How does a small protein grip a surface where acidic and amide side chains lie among aromatic rings and other nonpolar groups? Nonpolar surface favors being covered, but a polar group stripped of water needs a new partner. That is the problem posed by this site, mostly loops, on a Knr4/Smi1-like domain-containing protein from Streptomyces.

Target sequence: MTAITYHAQACARAGLPARMCPERLEILAERQRHLGVRLPEAVVEWYAVDGAVEFQASRTDDHVMGLDELGLPYCDDDYVAAGVLLISNENQDCYTLVVPLDAGPNPPVQLMDPFDLELREAVARREPFADSFSDYVQACVRDAAGR

The starting minibinder, 81 residues long: MSPRTQALYDLTSVFFEKKDRGEIRISKENVVEVAREVTREFARENGLSPELEEWLFARLVNIVLVQGEKAEARGDPNFYQ

A model of the two together, with the target as the first chain:
Amino acid sequence: MTAITYHAQACARAGLPARMCPERLEILAERQRHLGVRLPEAVVEWYAVDGAVEFQASRTDDHVMGLDELGLPYCDDDYVAAGVLLISNENQDCYTLVVPLDAGPNPPVQLMDPFDLELREAVARREPFADSFSDYVQACVRDAAGR
Amino acid sequence: MSPRTQALYDLTSVFFEKKDRGEIRISKENVVEVAREVTREFARENGLSPELEEWLFARLVNIVLVQGEKAEARGDPNFYQ
């Protein structure tokens, strides 16, 4: 079992194991190889905690990217190729939530307009949403509405 | 969240609440017209600039069209009238 660094409070609040699952870590390692990028450590950790992203998804009508979807194109848009990792699509399609791939191990969560003319333009016009991925996750597990 | 993104979220919620309550009915032929009417009323009620109103309108049209495609894909016969 591998100890967690970023999500101890979120795991405690959600009743999740405070450890990374080796099998999920292997899936994430293969995903990073497939994509040719390194995913932020805080994101890898959250997706590697058994049941964590699934719990997050169950608390909202938004489409939270599952382990099987993370980093892959979504609705014909390749977010990773544009330098960001798609985390969530708001249920009415008003915005998407992403993290920048080049902003360190616990990057901010940022909001994008899914209907900007070009994905590149949408990336350039990102708005702040949460100061770090771990803050975002902690808010998700506290807020049952999942806004 | 920026004021314009919040306004879009609020407008979109108003649109679909009105649709759910039967206050508006949309078809593939009238979706742009209905979206404009709902957006214009929303902008007037909230004192929004003409520039923001137009930005919101364009996004709402796209949102309704995408939601309609999703509804058709899942076999929902009630999205369009």

All structures and binding effects here come from computation, and none has been tested by experiment. Replacements are always in the binder, which faces the site mainly with its first and third helices. Each mutant is compared with the parent, the best design up to that point.

## Position 63

What happens if we change isoleucine 63 to valine, in the third helix?

Prediction: The mutant ranks far worse. Ile63 rests against the target's Asp93, Cys94 and Phe115. Valine is one carbon shorter and may fit there less well, but the mutant has no reliable modeled placement to confirm this.

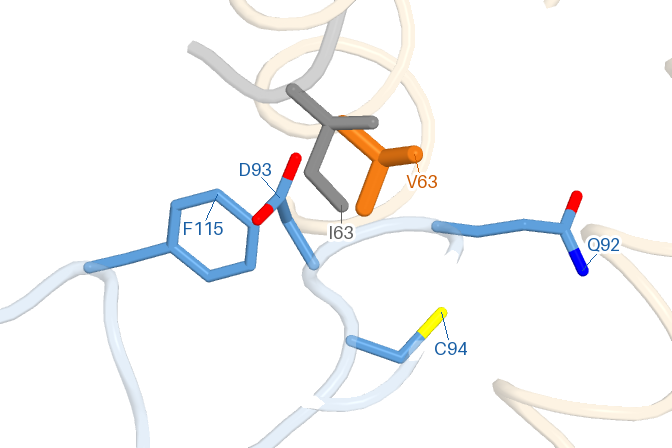
Isoleucine 63 to valine near Asp93, Cys94 and Phe115, with the old side chain gray, the new one orange and target residues blue. Throughout, dashed lines are the polar contacts of just the one model drawn; some don't hold up in repeat predictions, and the text doesn't count them.

## Position 2

Can we change serine 2 to asparagine, in the opening loop?

Prediction: Binding is computed to be much weaker. Ser2 hydrogen-bonds to the target's Glu127 through both backbone and side chain, whereas asparagine loses the backbone bond. New contacts form elsewhere, but the binder's Thr5 loses its bond to Glu127 and Arg59 its salt bridge to the target's Asp113, suggesting a wider shift.

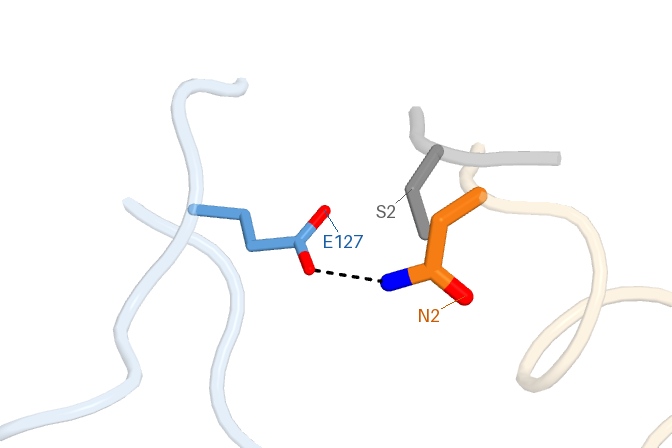
Serine 2 to asparagine, beside the target's Glu127.

## Positions 9 and 13

In the first helix, what follows from changing tyrosine 9 to arginine and serine 13 to threonine?

Prediction: Predicted binding is improved, and this mutant becomes the parent. Tyr9 leaned on the target's Glu90, while arginine lies along its Cys94 and Tyr95. Residue 13 only grazes the target's Gln92 in either form. Arginine's long chain is a plausible source of the gain, though this pair cannot isolate it.

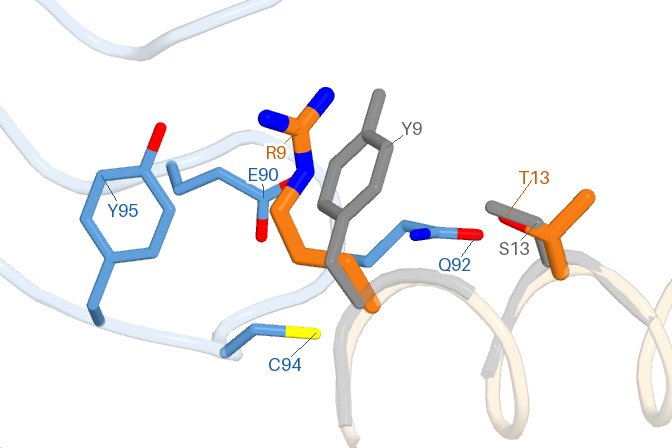
Tyrosine 9 to arginine and serine 13 to threonine, with the target's Glu90, Gln92, Cys94 and Tyr95.

## Positions 1 and 8

What about methionine 1 to proline, together with leucine 8 to phenylalanine?

Prediction: A large predicted loss. In the parent, Met1 covers the target's Tyr95 and Leu111, and Leu8 meets its Cys94. Proline has less reach and phenylalanine more bulk, but the mutant's placement is too uncertain to assign blame.

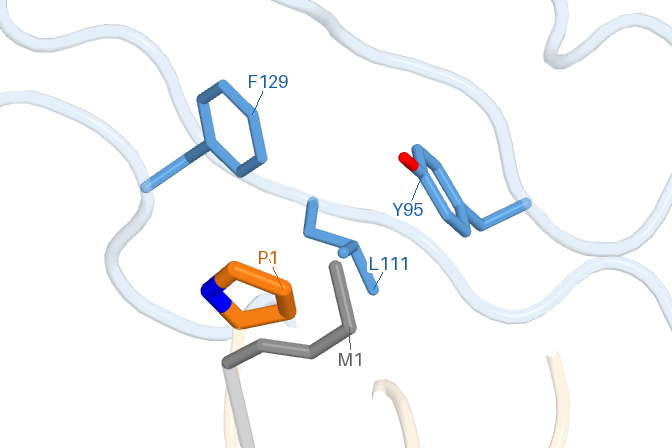
Methionine 1 to proline, near the target's Tyr95, Leu111 and Phe129.

## Positions 55 and 63

How does the third helix respond to tryptophan 55 to phenylalanine and isoleucine 63 to tyrosine?

Prediction: The design ranks much worse. Trp55 only brushed the target's Asp113, while Ile63 sat against its Asp93, Cys94 and Phe115. Tyrosine may crowd that spot, although no dependable model of the complex emerges.

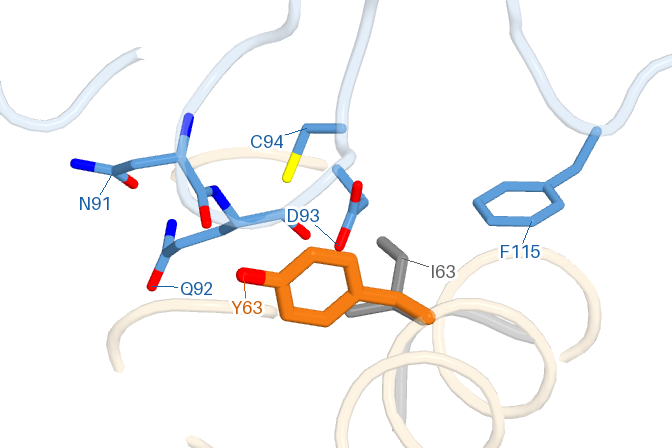
Isoleucine 63 to tyrosine, laid onto the earlier design's pose near the target's Asp93, Cys94 and Phe115.

## Position 16

Suppose we change phenylalanine 16 to tryptophan, in the first helix?

Prediction: The replacement is computed to be unfavorable, and the parent stays. Both rings merely skim the target's Gln92, so the contacts do not explain the loss.

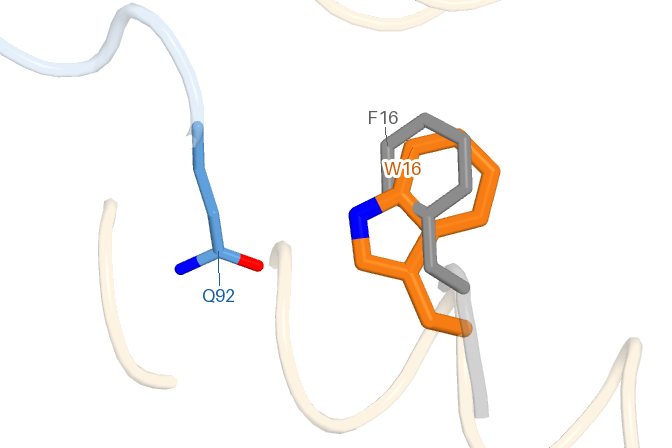
Phenylalanine 16 to tryptophan, beside the target's Gln92.

## Position 5

What does threonine 5 to tryptophan do near the start of that helix?

Prediction: It is predicted to strengthen binding, and we carry it forward. Threonine touched the target's Leu111 and hydrogen-bonded to Glu127. Tryptophan keeps both interactions and spreads over Tyr95, Asp113 and Glu127, offering a broad face together with a hydrogen-bond donor. That apparently outweighs the loss of the binder's Ser2 bonds to Glu127, which now forms a salt bridge with the binder's Arg4.

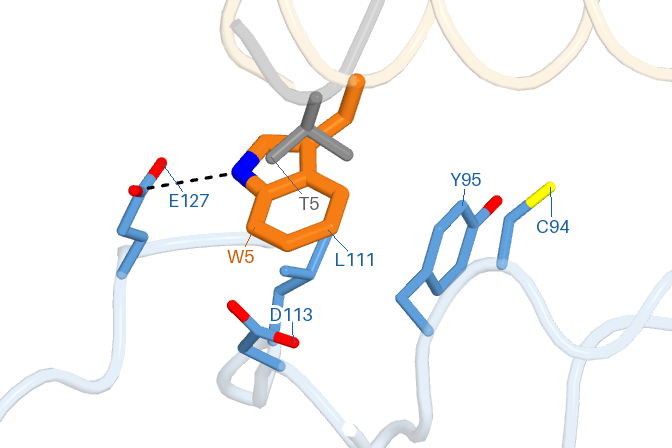
Threonine 5 to tryptophan, among the target's Tyr95, Leu111, Asp113 and Glu127.

## Position 13

What if we now return threonine 13 to serine?

Prediction: Predicted binding is essentially unchanged, and threonine stays. In this parent, either residue makes backbone and side-chain hydrogen bonds with the target's Gln92. The methyl group seems dispensable, which hints that Arg9 supplied the earlier gain.

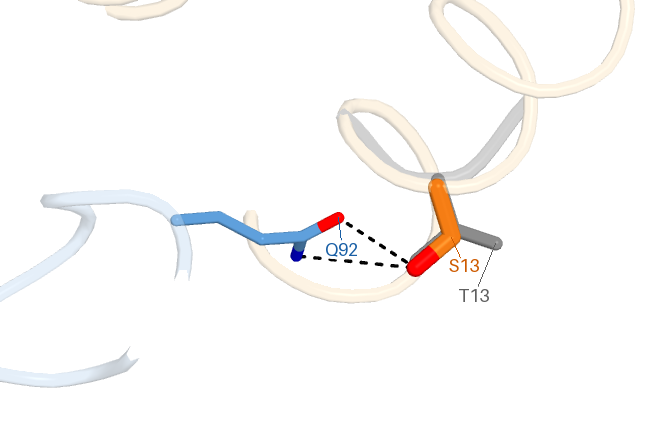
Threonine 13 to serine, beside the target's Gln92.

## Position 8

How does leucine 8 to valine fare on its own?

Prediction: It ranks worse. Both side chains touch the target's Cys94, so no lost partner explains the result. Valine's shorter reach may make the fit looser.

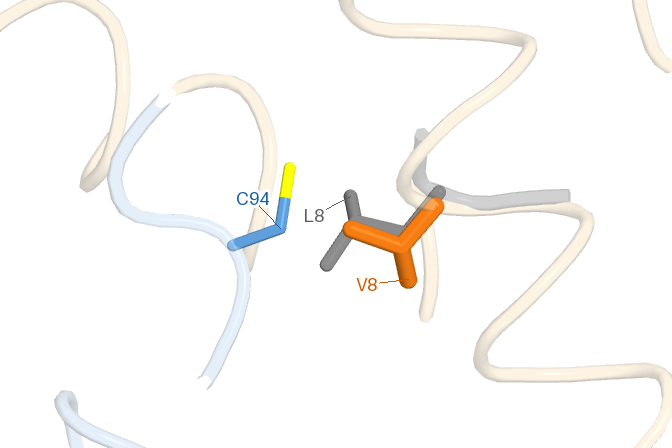
Leucine 8 to valine, next to the target's Cys94.

## Positions 58 and 63

What comes of alanine 58 to tyrosine with isoleucine 63 to leucine?

Prediction: Predicted binding is reduced. Tyrosine hydrogen-bonds to the target's Asp116, where alanine had no steady partner, and leucine adds Asp93 to isoleucine's contacts with Cys94 and Phe115. However, the binder's Val66 leaves Phe115. New contacts need not add up to a better fit.

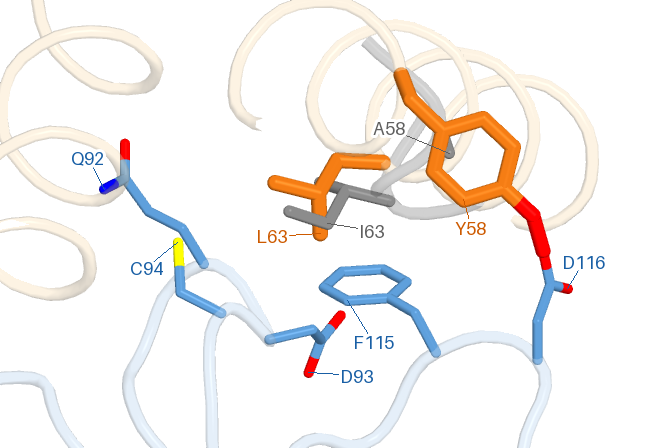
Isoleucine 63 to leucine and alanine 58 to tyrosine, with the target's Asp93, Cys94, Phe115 and Asp116.

## Positions 63 and 67

What if isoleucine 63 to valine is paired with glutamine 67 to lysine?

Prediction: The pair is predicted to weaken binding. Valine keeps the target's Cys94 but no longer reaches Phe115. Lysine rests on the target's Gln92, giving up glutamine's hydrogen bond to Asp93, and the binder's Arg9 slips off Cys94. Any of these losses could contribute.

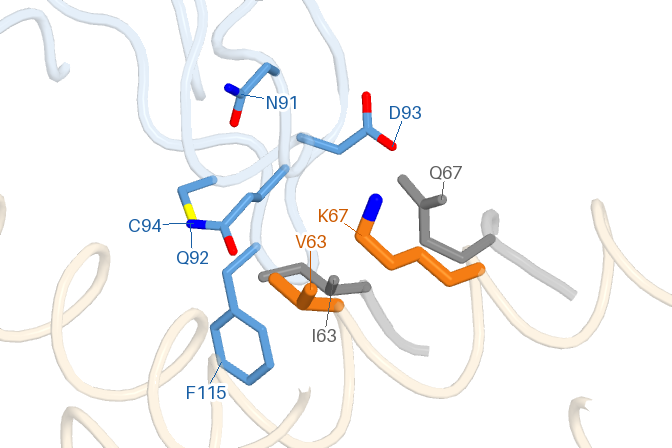
Isoleucine 63 to valine and glutamine 67 to lysine, with the target's Gln92, Asp93, Cys94 and Phe115.

## Positions 8 and 59

What should we expect from leucine 8 to methionine and arginine 59 to aspartate?

Prediction: The mutant ranks far worse. Methionine still meets the target's Cys94, but the salt bridge from Arg59 to the target's Asp113 gives way to neighboring negative charges. The binder's Arg9 also loses its links to the target's Glu90 and Gln92. Repulsion is the likeliest cause, though it is not tested alone.

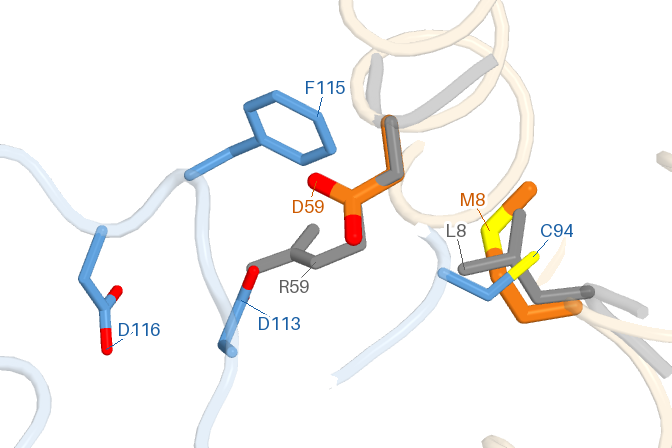
Arginine 59 to aspartate and leucine 8 to methionine, with the target's Cys94 and Asp113.

## Positions 12 and 62

Where do threonine 12 to aspartate and asparagine 62 to tyrosine take us?

Prediction: To a predicted loss. Aspartate adds a hydrogen bond at the target's Gln92 and touches Cys94. Tyrosine lies against the target's Pro114 and Phe115, dropping asparagine's bond to Asp116. Meanwhile the binder's Arg9 loses its Glu90 salt bridge and Gln92 bond, perhaps because the new acid competes for it.

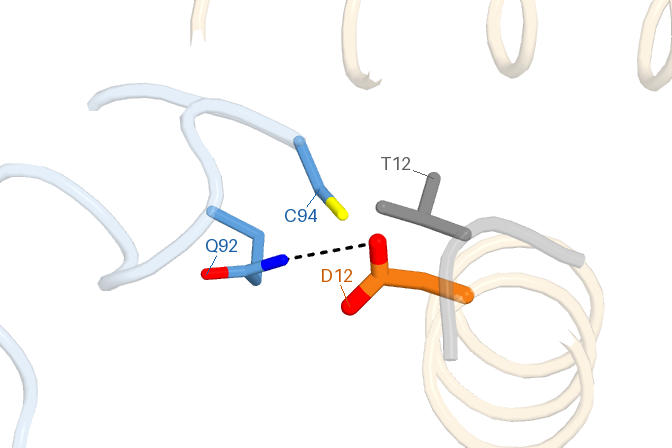
Threonine 12 to aspartate, near the target's Gln92 and Cys94.

## Positions 8 and 63

How do leucine 8 to isoleucine and isoleucine 63 to asparagine behave together?

Prediction: The mutant ranks about level with the parent, which is kept. Ile8 preserves the contact with the target's Cys94. Asn63 makes only glancing contacts, and the binder's Val66 leaves the target's Phe115, but Ala58 and Arg59 move onto that ring. This may compensate, so a nonpolar residue at 63 is not an absolute requirement.

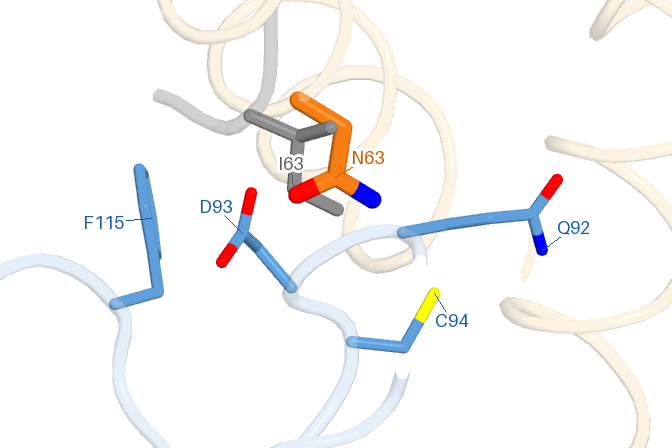
Isoleucine 63 to asparagine, near the target's Gln92, Asp93, Cys94 and Phe115.

## Position 40

What does arginine 40 to glutamate do in the second helix?

Prediction: There is no appreciable computed change, and arginine stays. Neither residue has a steady target partner, so this charge reversal is probably too remote to matter.

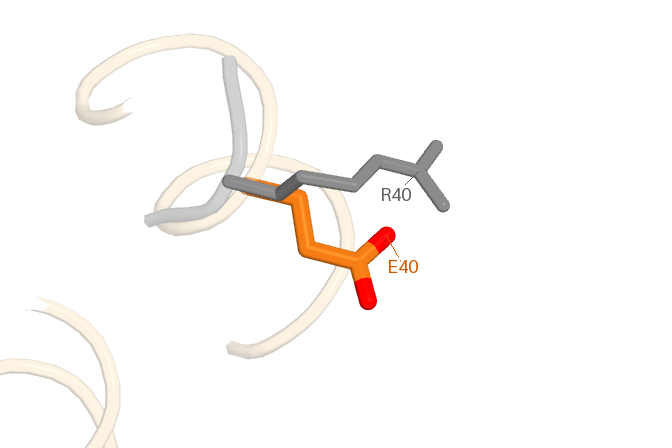
Arginine 40 to glutamate, with no target residue close enough to draw.

## Positions 63 and 67 again

What about isoleucine 63 to phenylalanine, alongside glutamine 67 to lysine?

Prediction: Predicted binding is sharply reduced. Lysine forms a salt bridge with the target's Asp93, but phenylalanine abandons Cys94 and Phe115 for Gln92 and Asp93. The binder's Arg9 also leaves the target's Cys94 and Tyr95. With the same lysine, valine cost less, suggesting that the ring fits poorly.

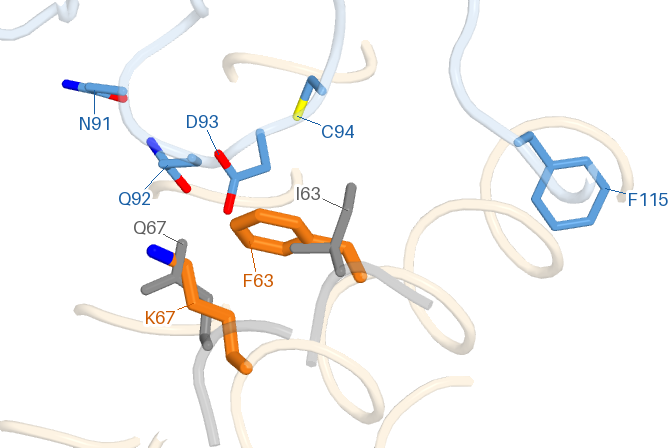
Isoleucine 63 to phenylalanine and glutamine 67 to lysine, with the target's Gln92, Asp93, Cys94 and Phe115.

## Positions 16 and 62

What results from phenylalanine 16 to leucine and asparagine 62 to alanine?

Prediction: A predicted gain, making this the new parent. Leucine just brushes the target's Gln92, where phenylalanine had no steady contact in the parent. Alanine keeps the target's Phe115 but forfeits the Asp116 hydrogen bond, while the binder's Ile63 regains Asp93. Alanine's preference for helices may help, though neither replacement can be credited alone.

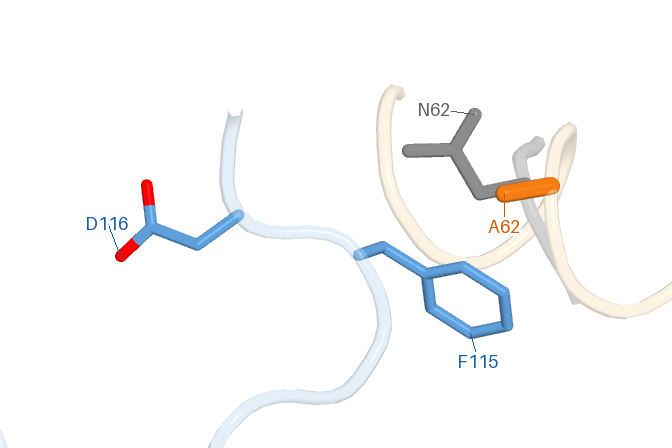
Asparagine 62 to alanine, near the target's Phe115 and Asp116.

## Positions 66 and 70

What happens with valine 66 to alanine and lysine 70 to asparagine?

Prediction: The pair is computed to be unfavorable. Val66 touched the target's Phe115 and Lys70 formed a salt bridge with its Asp93, but neither shorter residue holds a partner. The binder's Gln67 also loses its bond to Asp93, so this end of the helix probably loosens.

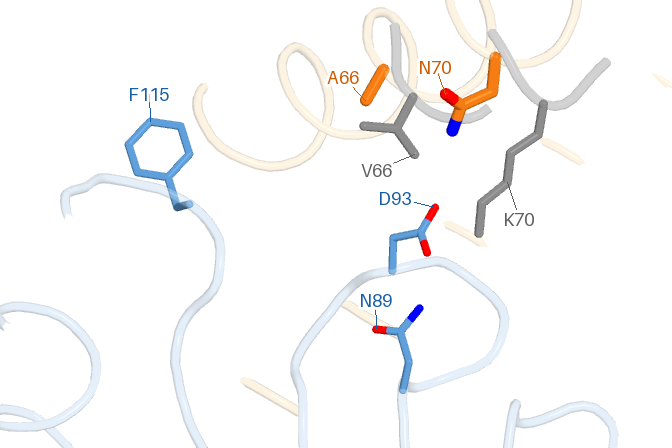
Valine 66 to alanine and lysine 70 to asparagine, with the target's Asp93 and Phe115.

## What the target asks for

The best design carries Trp5, Arg9, Thr13, Leu16 and Ala62. It ranks far better than the start, and its interface is predicted with confidence.

Final sequence: MSPRWQALRDLTTVFLEKKDRGEIRISKENVVEVAREVTREFARENGLSPELEEWLFARLVAIVLVQGEKAEARGDPNFYQ

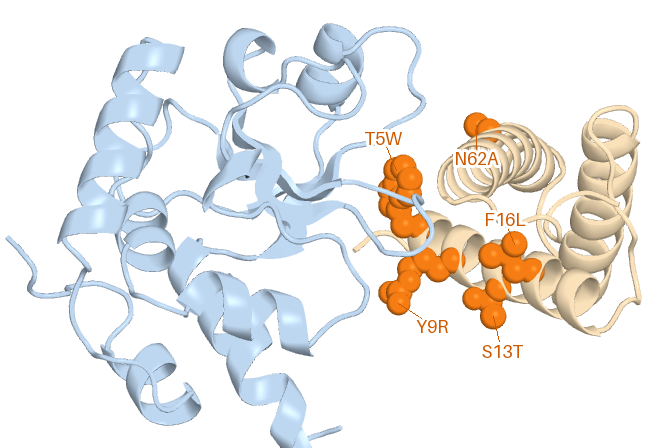
The final complex, target pale blue and binder pale orange, with side chains that differ from the start as orange spheres.

On the binder's first helix, the predictions favor tryptophan at 5, covering the target's Tyr95 and Leu111 while bonding to Glu127. They favor arginine at 9, lying along the target's Cys94 and Tyr95 and pairing with Glu90. Position 8 suits leucine, or perhaps isoleucine, against Cys94, and position 13 a small hydroxyl side chain for Gln92.

On the third helix, the favored arrangement sets Ala62, Ile63 and Val66 against the target's Phe115. Arg59 answers the target's Asp113, while Gln67 and Lys70 answer Asp93.

The predictions argue against asparagine at 2, valine at 8 or 63, and tryptophan at 16. With less certainty, because they were tried only in pairs, they also discourage an aromatic ring at 63, an acid at 12 or 59, and shortening 66 and 70 together.